# Side-chain replacements in a minibinder against a Lachnospiraceae transcriptional regulator

The binder covers a largely hydrophobic surface, edged with charged and polar residues, on two helices of an anaerobic benzoate catabolism transcriptional regulator from Lachnospiraceae.

Target: MNKKREPYDRIAVGERIRHKRIQLGLSQDELAVRINRATKYCSDIERGMCGMSVETMLAIAKSLDMNLDYMMFGEISETEREWQQKDAMTLIHIIEKAPASQRNYAIRLLKLFIAATGNSPT

Starting binder: NRERERRAIARFAARVLKELARIMRRMRDRTGRDFSDAARQFVAQARELLRDVSSPEIDRAFELLEALA

Folding the sequences together gives this model.
């Protein structure tokens, strides 16, 4: 379902809220308690079945430690992903254009970087 | 010419290192995680990898990474 990308896409917002709630290990009941709302209302929000007041938006964002722009539009997650994707695309572009010896150095540096950062993306 | 090739490798490596510094800084800023040990480990290993192609540009890139340590 893709009524998204008007100013406010209820289904996309609900999915981002649900994903963050699950990431934090919270039940819908626990979120409802945090924001002082009925559990059914939280369920309806996560499914995109109803809208939210500004007060509810702020309460959810605060309770889940979400940036409001990300929650409503995905822009911070998209911007954050775009920066990481843009960084990755920059590295890929550099590697593609380089002679084989330079590419070898880039790959080896990348392997060292991954090992040093202990890459488990979180 | 080998010296020209070495300089090209050095400039390329510096560019890659600067991009990796930028990435590590963003990871730290986004997650709040301490990357001091990761930065020190990476710099030590990358210096060894690049020992034959050192240059001022590579040293500058390492300074950016060391600032994360």
């Amino acid at each position: 379902m893709n009524k998204k990308r008007e100013p406010y896409d209820r289904i996309a917002v609900g999915e981002r809220i649900r994903h963050k709630r699950i990431q934090l290990g919270l039940s819908q009941d626990e979120l409802a308690v945090r924001i002082n709302r009925a559990t059914k209302y939280c369920s309806d929000i996560e499914r995109g079945m109803c809208g939210m007041s500004v007060e509810t938006m702020l309460a959810i964002a605060k309770s889940l430690d979400m940036n409001l722009d990300y929650m409503m539009f995905g822009e911070i997650s998209e911007t954050e992903r775009e920066w990481q994707q843009k960084d990755a695309m920059t590295l890929i572009h550099i590697i593609e254009k380089a002679p084989a010896s330079q590419r070898n150095y880039a790959i080896r540096l990348l392997k060292l970087f991954i090992a040093a950062t202990g890459n488990s993306p979180t | 010419n080998r010296e020209r090739e070495r300089r090209a490798i050095a400039r390329f490596a510096a560019r890659v290192l600067k991009e990796l510094a930028r990435i590590m800084r963003r990871m730290r800023d986004r997650t709040g995680r301490d990357f001091s040990d990761a930065a020190r480990q990476f710099v030590a290993q990358a210096r060894e990898l690049l020992r034959d192609v050192s240059s001022p540009e590579i040293d500058r890139a390492f300074e950016l990474l060391e600032a994360l340590a």

All structures and binding outcomes here are computed, not measured. Each trial modifies the template, the best design so far, and is compared with it.

## Trial 1: A8K and L50K

Binder Ala8, in helix 1, grazes target Gln102, and Leu50, in helix 2, rests on target Tyr105. Given both replacements, the binder is predicted to bind worse. The lysines keep those contacts, but binder Leu20 loses target Leu109. Added charge beside the tyrosine ring may be unfavorable.

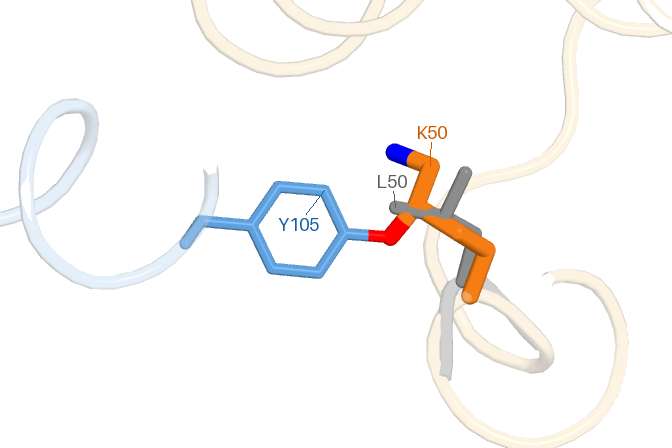
L50K near target Tyr105, with the old side chain gray, the new one orange and target residues blue. Dashes in these pictures mark polar contacts in a single prediction; the description keeps to bonds found in a majority of the models.

## Trial 2: E19S and F42I

In helix 1, Glu19 touches target Leu91 and sits near the like-charged Asp87. In helix 2, Phe42 contacts target Leu109, Leu112 and Phe113. The variant is predicted to bind worse. Ser19 scarcely reaches Leu91, and Ile42 trades both leucines for Ala116, so lost hydrophobic packing probably outweighs any relief of repulsion.

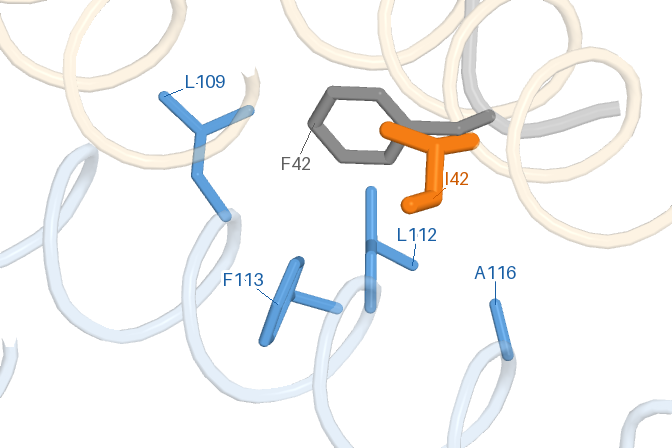
F42I with target Leu109, Leu112, Phe113 and Ala116.

## Trial 3: F12T and E19L

Phe12, in helix 1, lies against target Ile94, Ala98, Gln102 and Ala106, and Glu19 neighbors target Asp87 and Leu91. With both replacements included, the binder is expected to outbind the template, and they are carried forward. Thr12 hydrogen-bonds to Gln102, while Leu19 packs against target Asp87, Thr90 and Leu91. Removing a repulsive charge while retaining bulk may help, although neither replacement is tested alone.

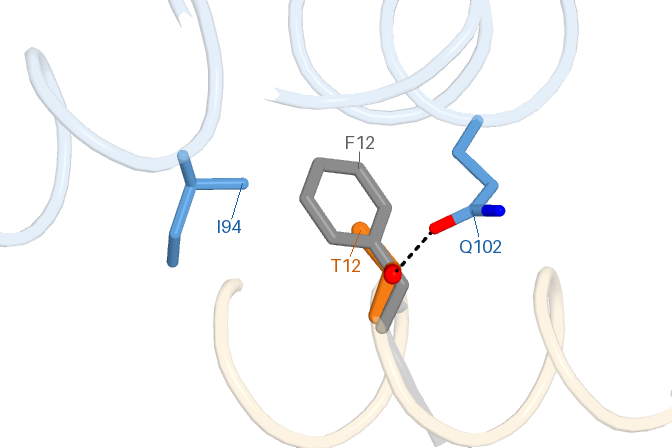
F12T with target Ile94 and Gln102.

## Trial 4: T12S and L49E

Thr12 hydrogen-bonds to target Gln102, and Leu49, in helix 2, contacts target Tyr105, Arg108, Leu109 and Leu112. If these replacements are made, binding is predicted to weaken. Ser12 lacks the hydrogen bond. Glu49 forms a salt bridge with Arg108 but leaves Tyr105 and Leu109, suggesting that the charge pair cannot offset the losses.

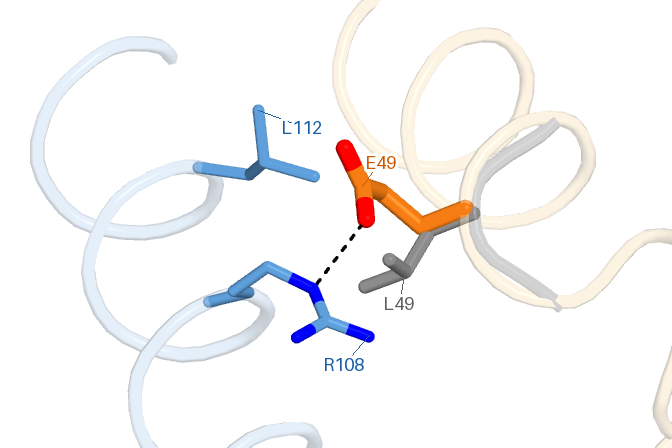
L49E with target Arg108 and Leu112.

## Trial 5: R30N and R33K

Arg30, late in helix 1, brushes target Gln84, and the loop residue Arg33 hydrogen-bonds to the backbone of target Thr117. The variant is predicted to bind about as well. Neither new residue holds a steady contact, so these peripheral interactions appear dispensable.

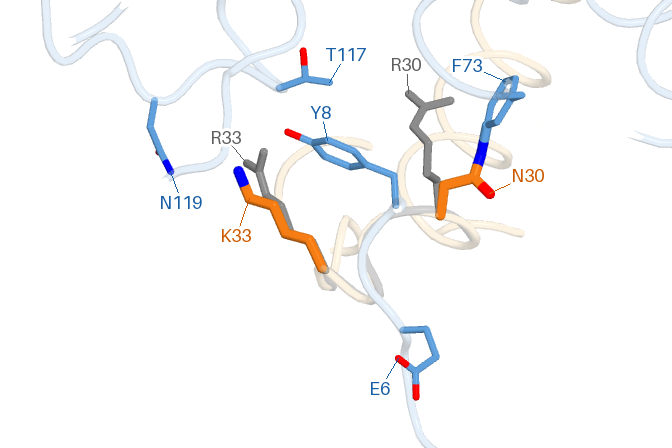
R30N and R33K, with target residues including Thr117 and Asn119.

## Trial 6: V16E and Q45K

Val16, midway along helix 1, nestles among target Leu91, Ile94, Ala106 and Leu109. Gln45, in helix 2, touches target Leu112. With this pair, the binder is expected to fall far below the template. No reliable bound arrangement emerges. Burying a carboxylate among nonpolar side chains is a plausible cause, though Lys45 may contribute.

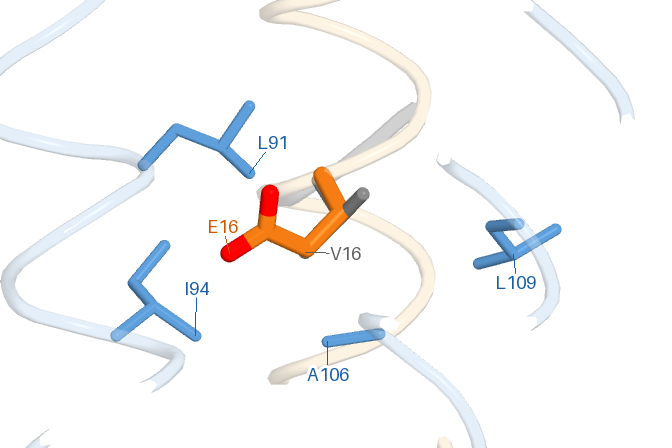
V16E laid onto the template's pose, with target Leu91, Ile94, Ala106 and Leu109.

## Trial 7: E5N and R25S

In helix 1, Glu5 hydrogen-bonds to target Ser101, while Arg25 has no stable partner on the target. Given these replacements, the binder is expected to bind much as before. Asn5 keeps the hydrogen bond and Ser25 stays out of contact, so neither original charge seems necessary.

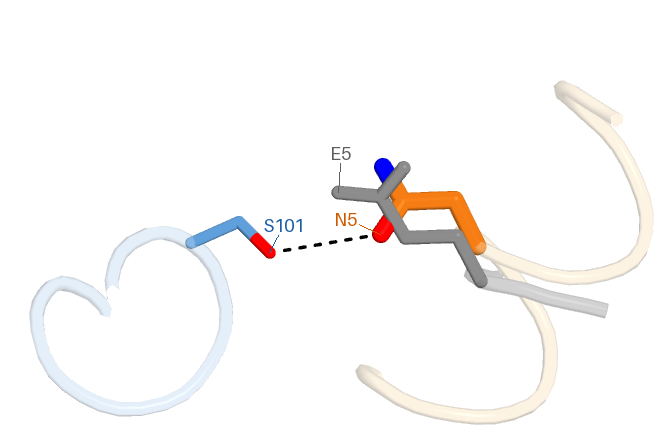
E5N with target Ser101.

## Trial 8: E5L and Q41G

Glu5 bonds to target Ser101, and Gln41, in helix 2, rests on target Ala116. The variant's predicted binding is about the same as the template's. Leu5 only skims target Ser101 and Gln102, Gly41 makes no steady contact, and binder Thr12 loses its hydrogen bond. None of these interactions appears essential.

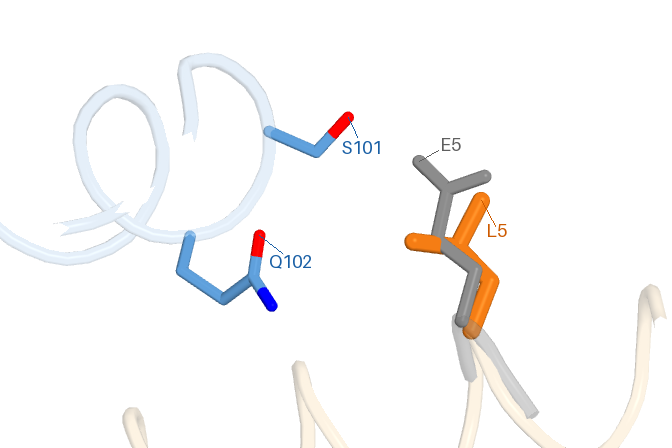
E5L with target Ser101 and Gln102.

## Trial 9: I23R and F35P

Ile23, in helix 1, contacts target Phe113, and the loop residue Phe35 contacts target Thr117. With both replaced, the binder is expected to track the template closely. Pro35 gives up its contact, but Arg23 still meets Phe113, perhaps because its long side chain can stand in for isoleucine.

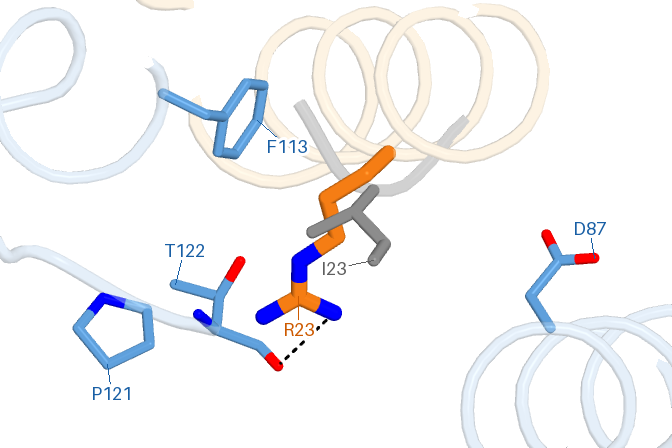
I23R with target residues including Asp87 and Phe113.

## Trial 10: L20W and E63K

Leu20, in helix 1, packs against target Leu109 and Phe113, while Glu63, in helix 3, is off the interface. If given this pair, the binder is predicted to bind far worse. Lys63 stays out of contact. Trp20 touches target Leu91, Leu110 and Phe113, but binder Val16, Leu17 and Leu19 each lose a contact, suggesting that the large ring disrupts neighboring packing.

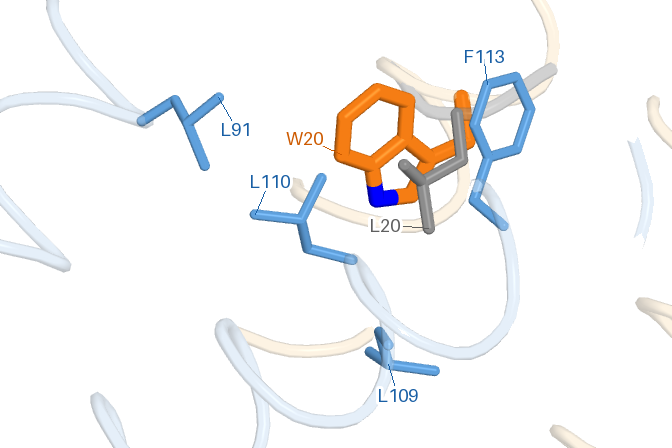
L20W with target Leu91, Leu109, Leu110 and Phe113.

## Trial 11: I9Y and R25H

Ile9, early in helix 1, lies on target Tyr105, and Arg25 has no steady contact. The variant's computed binding is far weaker. His25 remains unengaged, and Tyr9 touches target Gln102 as well as Tyr105. Binder Glu5 loses its hydrogen bond, and binder Arg22 its salt bridge to target Asp87, so the bulkier ring may displace the helix.

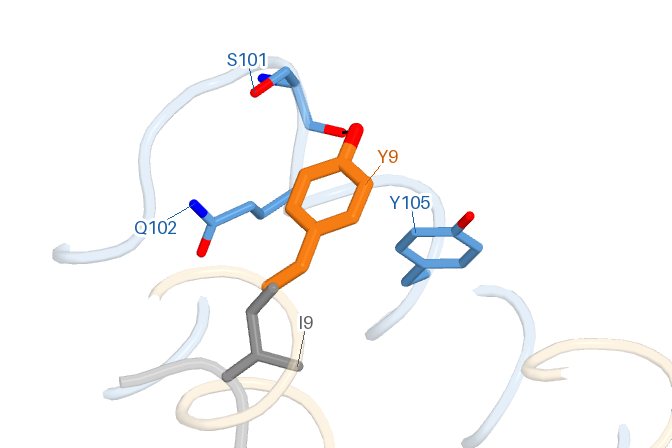
I9Y with target Ser101, Gln102 and Tyr105.

## Trial 12: R30Q and R33A

Arg30 lightly touches target Gln84, and Arg33 bonds to the backbone of target Thr117. With these replacements, the binder is expected to stay level with the template. Gln30 gains a hydrogen bond to Gln84 and Ala33 makes no steady contact, again suggesting a tolerant edge.

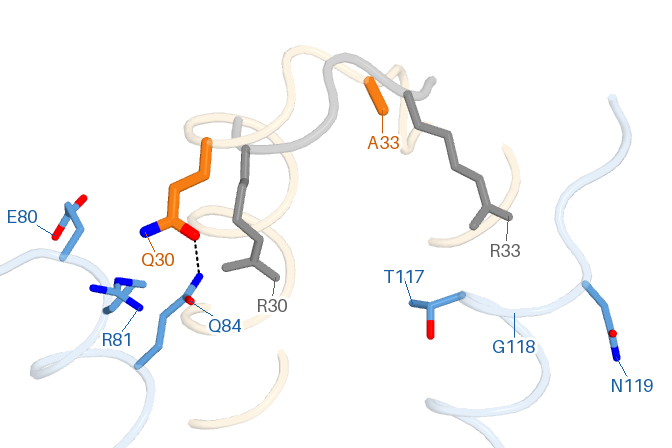
R30Q and R33A, with target residues including Gln84 and Thr117.

## Trial 13: L20I and M27V

Leu20 contacts target Leu109 and Phe113, and Met27, further along helix 1, contacts target Phe113 and Thr117. Given both replacements, the binder is expected to bind worse. Ile20 exchanges Leu109 for target Leu110, and Val27 loses steady contact. Shape and reach probably matter here as well as hydrophobicity.

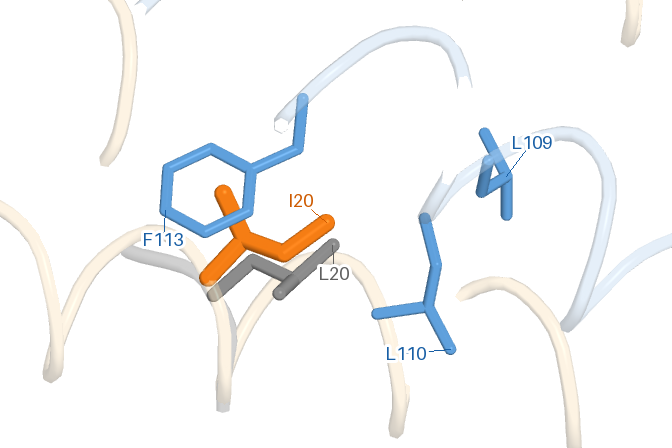
L20I with target Leu109, Leu110 and Phe113.

## Trial 14: L19V and D34S

Leu19 packs against target Asp87, Thr90 and Leu91, while the loop residue Asp34 has no stable target contact. The variant is predicted to bind better and becomes the template. Val19 keeps the same partners, and Ser34 stays out of contact. Binder Thr12 takes over target Ile94 from binder Arg15 and Val16, and binder Arg22 gains target Trp83. The helix may settle differently, but the contacts do not clearly explain the gain.

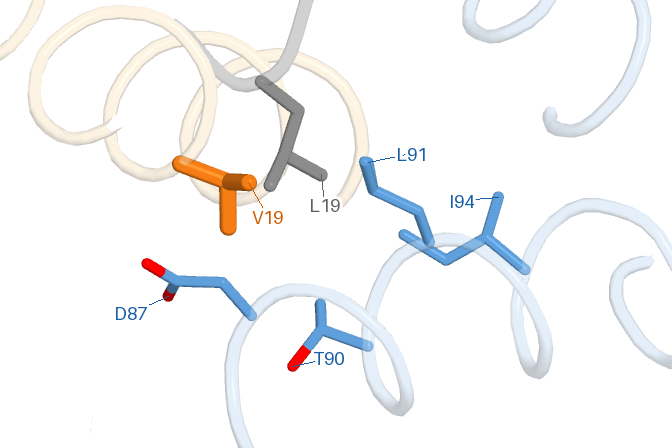
L19V with target Asp87, Thr90, Leu91 and Ile94.

## Trial 15: I23S and L49K

Ile23 rests on target Phe113, and Leu49 spans target Tyr105, Arg108, Leu109 and Leu112. With this pair included, the binder is expected to underperform the template by a wide margin. Both new side chains make only glancing contacts. Serine is probably too short to cover Phe113, and lysine may suit neither the nonpolar patch nor the positive Arg108.

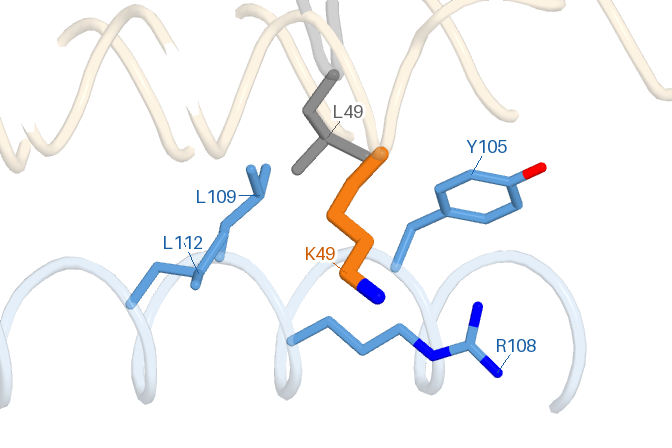
L49K with target Tyr105, Arg108, Leu109 and Leu112.

## Trial 16: V16A and R26P

Val16 contacts target Leu91, Ala106 and Leu109. Arg26, in helix 1, touches target Gln84 and forms salt bridges with target Glu80 and Asp87. If both are replaced, the binder is predicted to bind far worse. Ala16 retains only Ala106, and Pro26 touches Glu80 with no salt bridge. Lost packing, lost charge pairing and distortion of the helix by proline could all contribute.

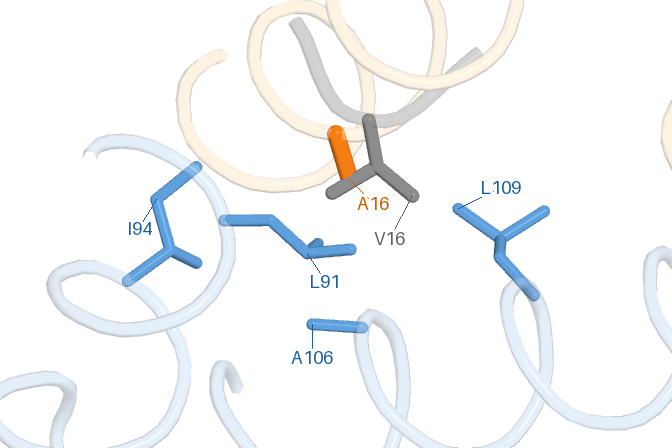
V16A with target Leu91, Ile94, Ala106 and Leu109.

## Final design and target preferences

The best design carries F12T, E19V and D34S relative to the start and is predicted to bind better, with a confidently modelled interface.

Final binder: NRERERRAIARTAARVLKVLARIMRRMRDRTGRSFSDAARQFVAQARELLRDVSSPEIDRAFELLEALA

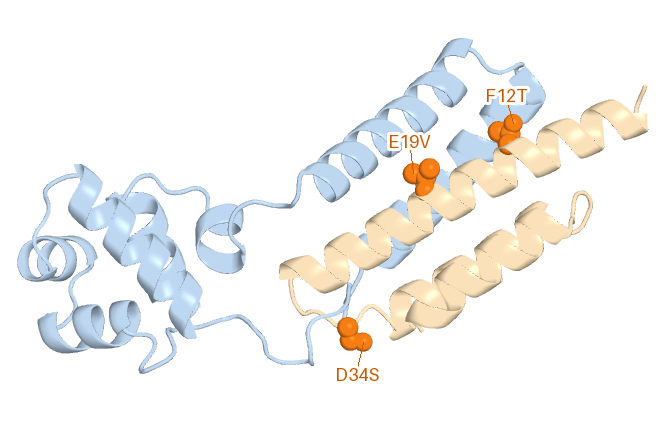
The final complex, with the target pale blue, the binder pale orange and side chains that differ from the start as orange spheres.

Because replacements come in pairs, preferences at single positions are inferences. The predictions favor a closely fitted nonpolar core over target Leu91, Tyr105, Leu109, Leu112 and Phe113. This means medium aliphatic side chains at binder positions 9, 16, 20, 49 and 50, phenylalanine at 42, and enough reach at 23 and 27 to meet Phe113.

Beside target Asp87, they favor valine or leucine at binder position 19, with binder Arg22 and Arg26 supplying positive charge to the acidic edge. Threonine suits position 12, next to target Gln102. Binder positions 5, 30, 33, 35 and 41 appear tolerant.

The predictions disfavor charge at binder positions 16, 49 and 50, large rings at 9 and 20, smaller side chains in the core, and proline at 26.